The target is a chemotaxis protein from Brevibacillus, possibly a single domain of it.

Target sequence: MNPIYFAYAQAVAKIGGAIRETANKYGEISSCKPETIDDIRAMKEGYQQLLKEFKSQKAELNSITAPGIVENEHAQLVNIFSEYIQATQSLINSLDIDNLKADTTMFEGGLEKQRLASAKIVAITKVMAEKLSK

Starting binder sequence: MKELIEELAKYVLGSSELIAPAGYFLELVFGGYFTEEIVEAFEKIFKESEKREQKRYREFFKKLAEELENKN

Computed backbone of the complex, before any changes:
């Protein structure tokens, strides 16, 4: 493999692993069974902290200089991950804990955008890998 | 109350489970495991996971709508 392509691939693979680890922590919080409003507040605070991790991973991804053959796809990957982050923020913001309310439209929209962004990451990854392997 | 709190937590604090496999696919593929078997496995995971999430959320919204009707 071209050394420049290999170094790029290793950097992106590391960030993919970090995203997986942060996502697993997010899922662990979601598996808790809150019994009080304070439990729900703690869960929301945990999600906001993990969202900071996602934002850091986006910044790290954006700092990588992509080879010219995948320059556009790399920029798309950064933008797609930004869409995931924004959708996640919308889910967190849909909760009005003080009034025991949820913004159903914001919640449903955020989930749909999360699903679309996650699928787009897989799709763009295939394209990038195909280009780099040729 | 406890049941409503649990429903609100699942509804409001829920997220798509698909970002973890998306991150893993990125990790594996750029880590040198770009094969037809890996691609097919992950595409299947996404298809099955999306169906489970859609079913879960349809059931949640149905229950919420019923509770709102009972409040007048």
């Amino acid at each position: 493999m071209n050394p420049i392509y290999f170094a790029y691939a290793q950097a992106v693979a590391k960030i993919g692993g970090a995203i997986r680890e942060t996502a697993n922590k997010y899922g662990e919080i979601s598996s808790c069974k809150p019994e009080t409003i304070d439990d729900i507040r703690a869960m929301k605070e945990g999600y906001q902290q993990l969202l900071k991790e996602f934002k850091s991973q986006k910044a790290e991804l954006n700092s990588i200089t992509a080879p010219g053959i995948v320059e556009n796809e790399h920029a798309q990957l950064v933008n797609i991950f930004s869409e995931y982050i924004q959708a996640t923020q919308s889910l967190i913001n849909s909760l009005d804990i003080d009034n025991l309310k949820a913004d159903t439209t914001m919640f449903e929209g955020g989930l749909e955008k999360q699903r679309l962004a996650s699928a787009k990451i897989v799709a763009i990854t295939k394209v990038m890998a195909e280009k780099l392997s040729k | 109350m406890k049941e409503l709190i649990e429903e609100l937590a699942k509804y409001v604090l829920g997220s798509s489970e698909l970002i973890a496999p998306a991150g893993y696919f990125l990790e594996l593929v750029f880590g040198g495991y770009f094969t037809e078997e890996i691609v097919e496995a992950f595409e299947k995971i996404f298809k099955e996971s999306e169906k489970r999430e859609q079913k879960r959320y349809r059931e949640f919204f149905k229950k919420l709508a019923e509770e709102l009707e009972n409040k007048n």

All structures and outcomes here are computed predictions, not measurements, and real binding may differ.

If the binder is given alanine in place of Leu13, leucine in place of Ile19 and tyrosine in place of Phe46, it is predicted to bind less strongly. In the parent sequence, Leu13 rests on target Met43, Ile19 on the target's Ile19, Ala23 and Tyr84, and Phe46 on target Ser118, Ala119 and Val122. The variant has no reliable pose, so the mutations cannot be judged separately.

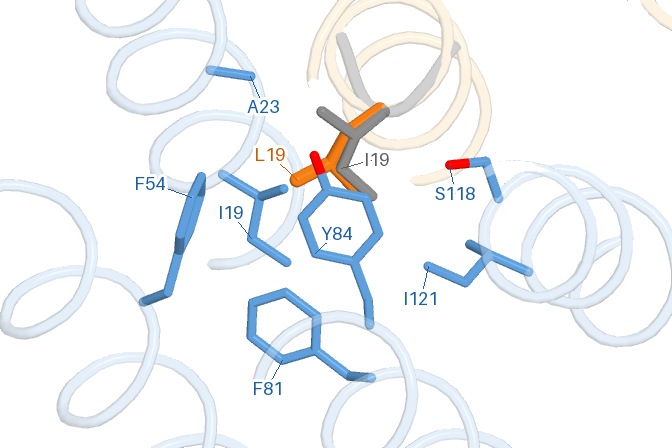
Leucine (orange) in place of binder Ile19 (gray), with target residues (blue) including Ile19, Ala23 and Tyr84. Throughout, dashed lines are the polar contacts of just the one model drawn; a bond that most other predictions lack is treated as absent in the text.

The bottom line on lysine in place of Leu4, methionine in place of Leu26 and arginine in place of Tyr57 is greatly improved predicted binding. Position 4 has no steady contact either way. Met26 gives up target Val12 and Leu77 for Ile19 and Ile121, perhaps because an unbranched chain fits better between the helices. Arg57 keeps target Leu111 and adds a hydrogen bond to Gln114. The binder also shifts, bringing its Tyr11 to target Arg20 and Asn24. No mutation can take sole credit, and all three enter the parent sequence.

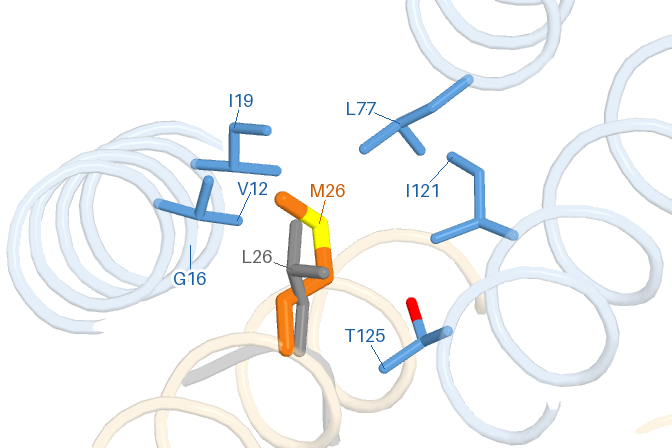
Methionine in place of binder Leu26, with target Gly16, Ile19, Ile121 and Thr125.

When asparagine in place of Gly23, isoleucine in place of Phe46 and tyrosine in place of Phe61 are modeled, the complex is strongly destabilized. No dependable pose emerges. Binder Gly23 grazes target Gly16, Gly17, Ile19 and Arg20, where a side chain may not fit, and both phenylalanines had nonpolar contacts that the replacements could disturb.

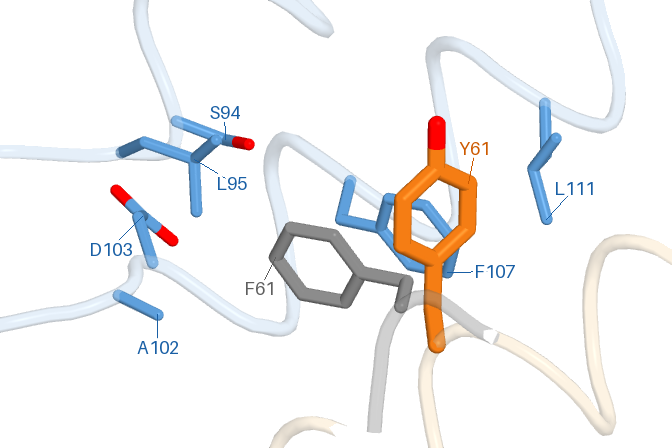
Tyrosine in place of binder Phe61, laid onto the parent's pose near target Leu95 and Phe107.

When alanine is introduced in place of Phe61, the predicted complex is weaker. The ring lay against target Leu95 and Phe107, whereas alanine holds no steady contact. The binder moves, and its Tyr11 loses target Arg20 and Asn24. Since this mutation stands alone, it suggests that the ring helps anchor the whole pose.

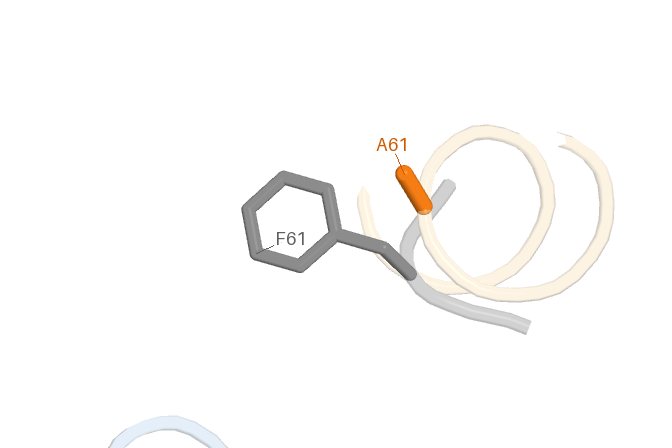
Alanine in place of binder Phe61, with the old binder laid onto the new pose and no target residue near enough to draw.

Adding arginine in place of Glu17, proline in place of Glu27 and lysine in place of Glu69 should make binding much weaker. The model settles on no clear pose. Glu27 formed a salt bridge with target Arg20, which proline cannot do, and proline may also distort the binder's second helix. Charge is reversed at position 17, beside target Tyr26, and at position 69, beside target Lys101, where repulsion is plausible.

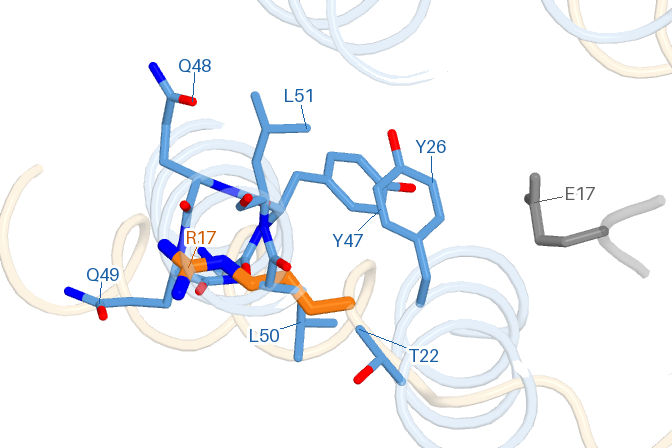
Arginine in place of binder Glu17, laid onto the parent's pose, with target Thr22, Tyr26 and Tyr47.

Note that tryptophan in place of Tyr11, glutamine in place of Glu17 and leucine in place of Arg57 sharply weaken predicted affinity. Trp11 only brushes target Asn24, where tyrosine made a hydrogen bond. Gln17 loses target Tyr26, and Leu57 keeps Leu111 but not Gln114. These losses may add up.

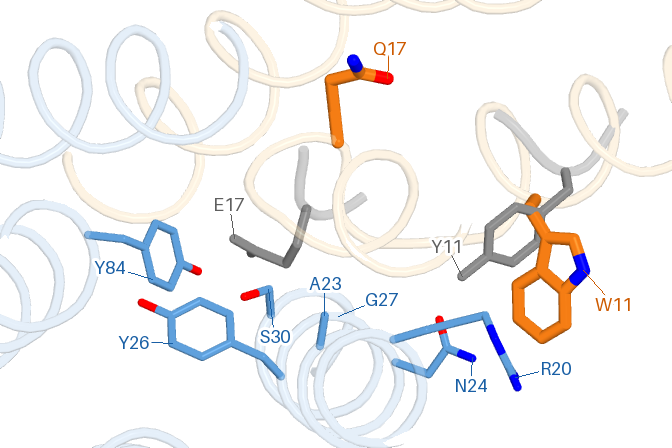
Glutamine in place of binder Glu17 and tryptophan in place of Tyr11, with target Arg20, Asn24 and Tyr26.

With glutamine in place of Tyr11, asparagine in place of Phe42 and histidine in place of Leu68, the binder is expected to bind far less strongly. The pose shifts, and Gln11 ends up on target Phe107. Asn42 loses target Val122, while His68 leaves the patch around target Ile40, Leu95 and Ile97. These more polar side chains probably suit such greasy surfaces poorly.

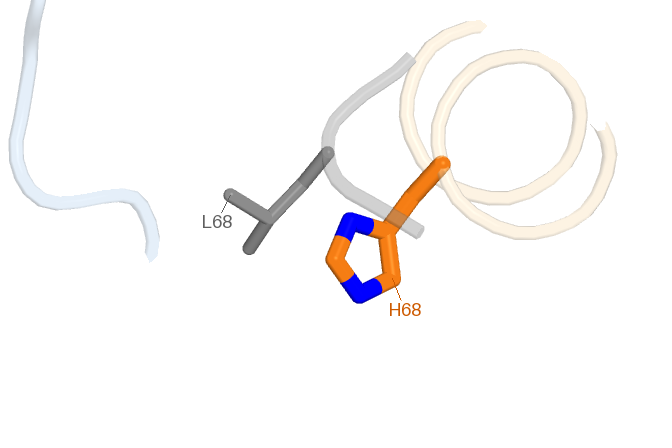
Histidine in place of binder Leu68, with the old binder laid onto the new pose and no target residue within drawing range.

For methionine in place of Glu17 and asparagine in place of Phe46, the bottom line is much poorer predicted binding. The variant cannot be placed reliably. Asparagine is a small, polar substitute for a ring covering target Ala119 and Val122, though the loss of the acid at binder position 17 could matter too.

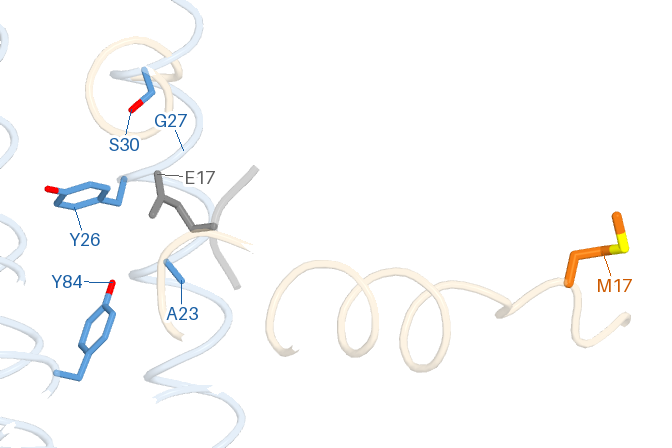
Methionine in place of binder Glu17, laid onto the parent's pose near target Ala23, Tyr26 and Tyr84.

Modeling tyrosine in place of Phe30, leucine in place of Glu50 and histidine in place of Leu64 greatly destabilizes the complex. Its pose is uncertain. Phe30 sat among target Ala9, Val12, Met128 and Leu132, and Leu64 among Pro34, Ile40, Met43 and Leu95, so both mutations could bury polar groups in nonpolar sites. Leu50 also cannot make glutamate's salt bridge to target Arg115.

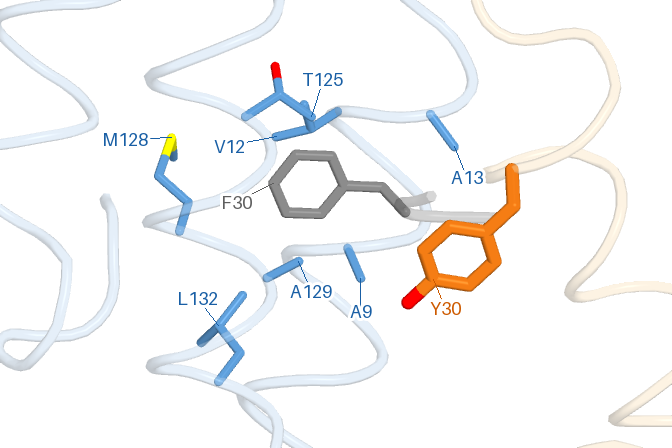
Tyrosine in place of binder Phe30, laid onto the parent's pose among target Val12, Met128 and Leu132.

With aspartate in place of Glu17, histidine in place of Tyr24 and valine in place of Gln54, the predicted complex is about as tight as before. Asp17 trades target Tyr26 for Ala23 and a hydrogen bond to Tyr84. His24 still lies on target Arg20, and Val54 stays on Arg115 but loses a hydrogen bond to the Leu111 backbone. Gains and losses may cancel, and the parent sequence stays.

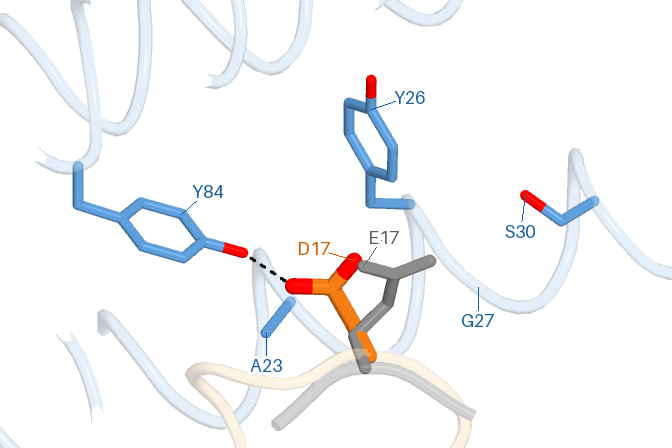
Aspartate in place of binder Glu17, with target Ala23, Tyr26 and Tyr84.

Adding glutamine in place of Ala22, leucine in place of Phe30 and glutamine in place of Arg57 should weaken binding greatly. No convincing pose is found. Ala22 fitted against target Ser118 and Ile121, where glutamine may be too large, and leucine may underfill the site of binder Phe30. Gln57 also shortens the side chain that reached target Gln114.

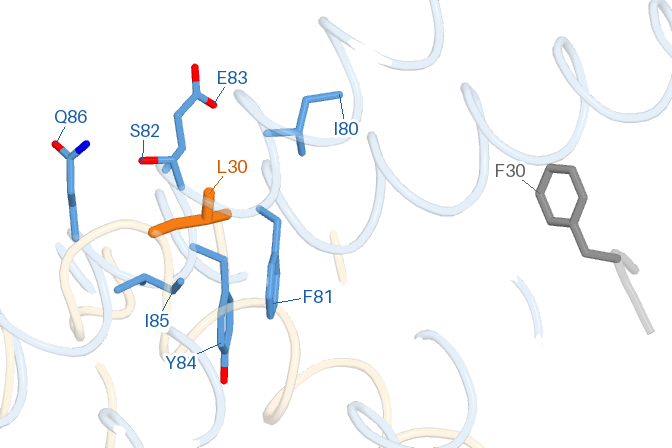
Leucine in place of binder Phe30, laid onto the parent's pose, with target Ile80, Phe81 and Tyr84.

Isoleucine in place of Glu67 improves predicted affinity. Glutamate hardly reached target Pro34, whereas isoleucine lies across Pro34, Glu35, Thr36, Ile37 and Ile40. A branched nonpolar side chain probably covers this loop and helix start better, and removing a negative charge near target Glu35 may help. The mutation joins the parent sequence.

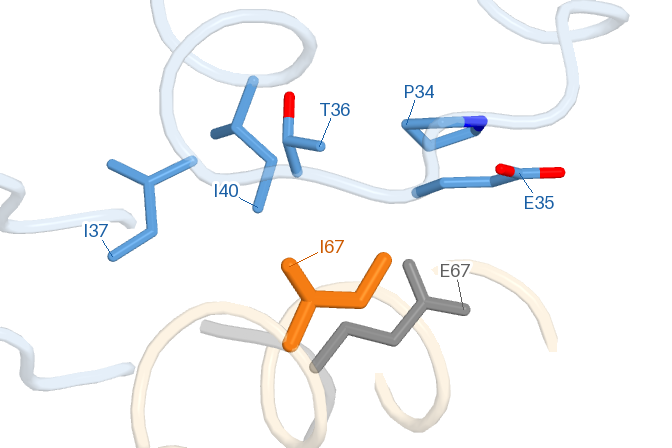
Isoleucine in place of binder Glu67, with target Pro34, Glu35, Thr36, Ile37 and Ile40.

If the binder carries histidine in place of Tyr11 and methionine in place of Phe25, it is predicted to bind less strongly. His11 keeps target Arg20 but loses the hydrogen bond to Asn24. Met25 touches target Val122, Thr125 and Lys126 as phenylalanine did. The visible loss is mainly at position 11, although the missing ring at 25 may contribute.

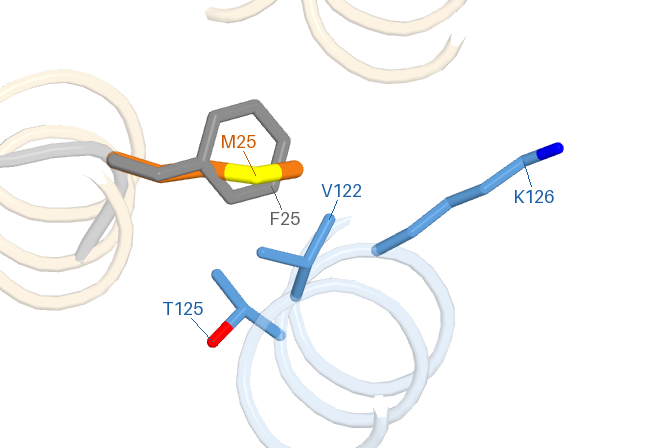
Methionine in place of binder Phe25, with target Val122, Thr125 and Lys126.

The bottom line on phenylalanine in place of Tyr33 and glutamine in place of Glu50 is improved predicted binding. Position 33 has no steady contact before or after. Gln50 exchanges the salt bridge with target Arg115 for a hydrogen bond to that residue's backbone, so a charge appears unnecessary here. Elsewhere, binder Glu17 gains a hydrogen bond to target Tyr84, while Arg57 loses its bond to Gln114. The contacts do not show which mutation helps, and both are carried forward.

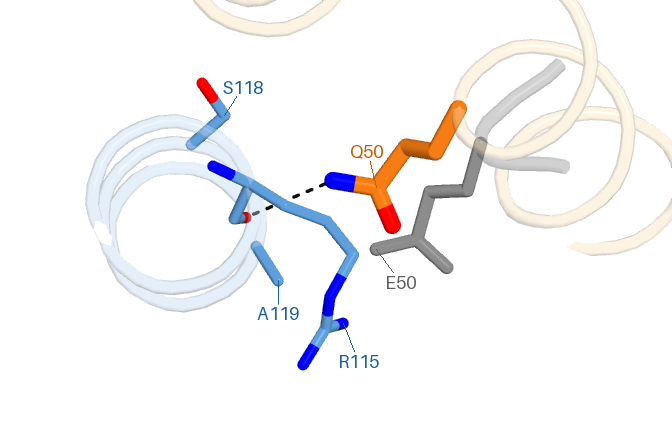
Glutamine in place of binder Glu50, with target Arg115, Ser118 and Ala119.

When serine in place of Ile19 and tyrosine in place of Phe34 are modeled, the complex is destabilized. Ser19 adds a hydrogen bond to target Tyr84 but gives up the target's Ile19, Phe54, Phe81 and Ile121. Tyr34 keeps target Ala129 and Glu130. The likeliest reading is that the new bond cannot make up for an emptied hydrophobic pocket.

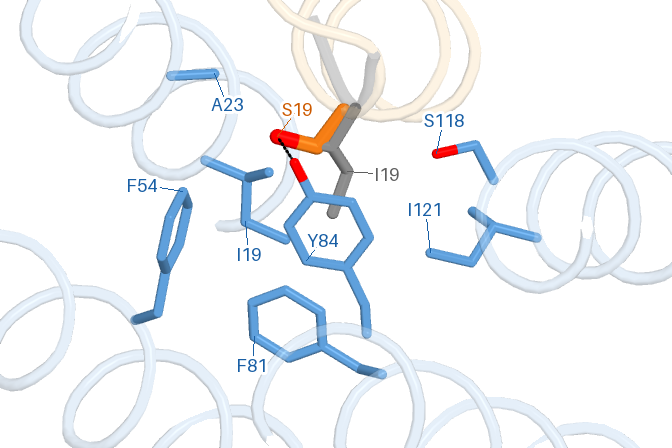
Serine in place of binder Ile19, with target Ile19, Phe54, Phe81, Tyr84 and Ile121.

When histidine in place of Leu18, leucine in place of Phe60 and tyrosine in place of Leu68 are introduced, the predicted complex is weaker. His18 preserves the contacts with target Gln114, Arg115 and Ser118, while Leu60 loses Pro34. Tyr68 reaches further, to target Asp96, Leu100, Lys101 and Ala102, yet binder Ile19 loses target Ile121 and its backbone bond to Tyr84. Wider contact at one site does not guarantee a better fit overall.

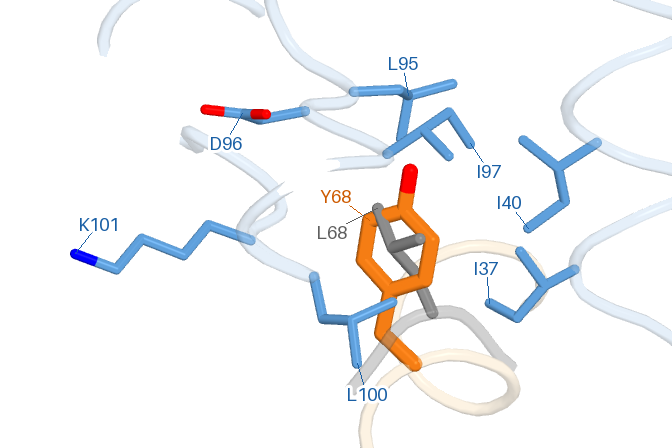
Tyrosine in place of binder Leu68, with target Ile37, Ile40, Leu95, Ile97 and Leu100.

The best design combines Lys4, Met26, Phe33, Gln50, Arg57 and Ile67. It is predicted to bind far better than the starting binder, with a confidently modeled interface.

Final binder sequence: MKEKIEELAKYVLGSSELIAPAGYFMELVFGGFFTEEIVEAFEKIFKESQKREQKRRREFFKKLAEILENKN

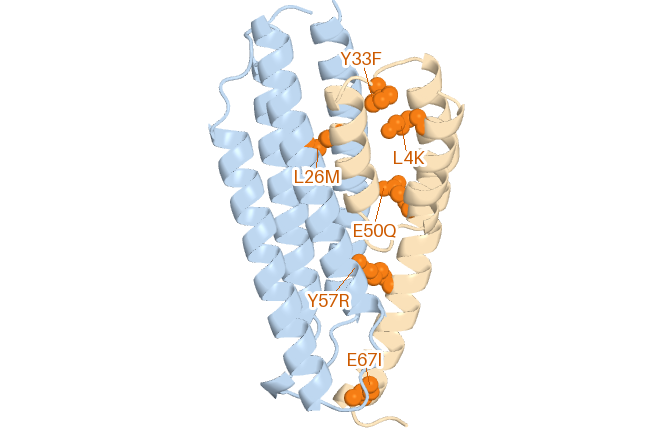
The final complex, with the target pale blue, the binder pale orange and the side chains that differ from the start as orange spheres.

The predictions favor a binder that covers two largely nonpolar regions of this target. Along the helices bearing target Ile19, Ile121 and Thr125, they favor binder Ile19 and Met26, small residues at 22 and 23, and phenylalanines at 25, 30, 42 and 46. Around target Pro34, Ile40, Leu95 and Phe107, they favor binder Phe60, Phe61, Leu64, Ile67 and Leu68. Only positions 61 and 67 are tested alone, so the other preferences are less certain.

Polar contacts border these regions: binder Tyr11 with target Asn24, an acid at 17 with Tyr84, Glu27 with Arg20, and Gln50 with the Arg115 backbone. The predictions argue against polar or undersized side chains in the hydrophobic sites, extra bulk at 22 and 23, proline in the second helix, and giving up Tyr11 or the acid at 17.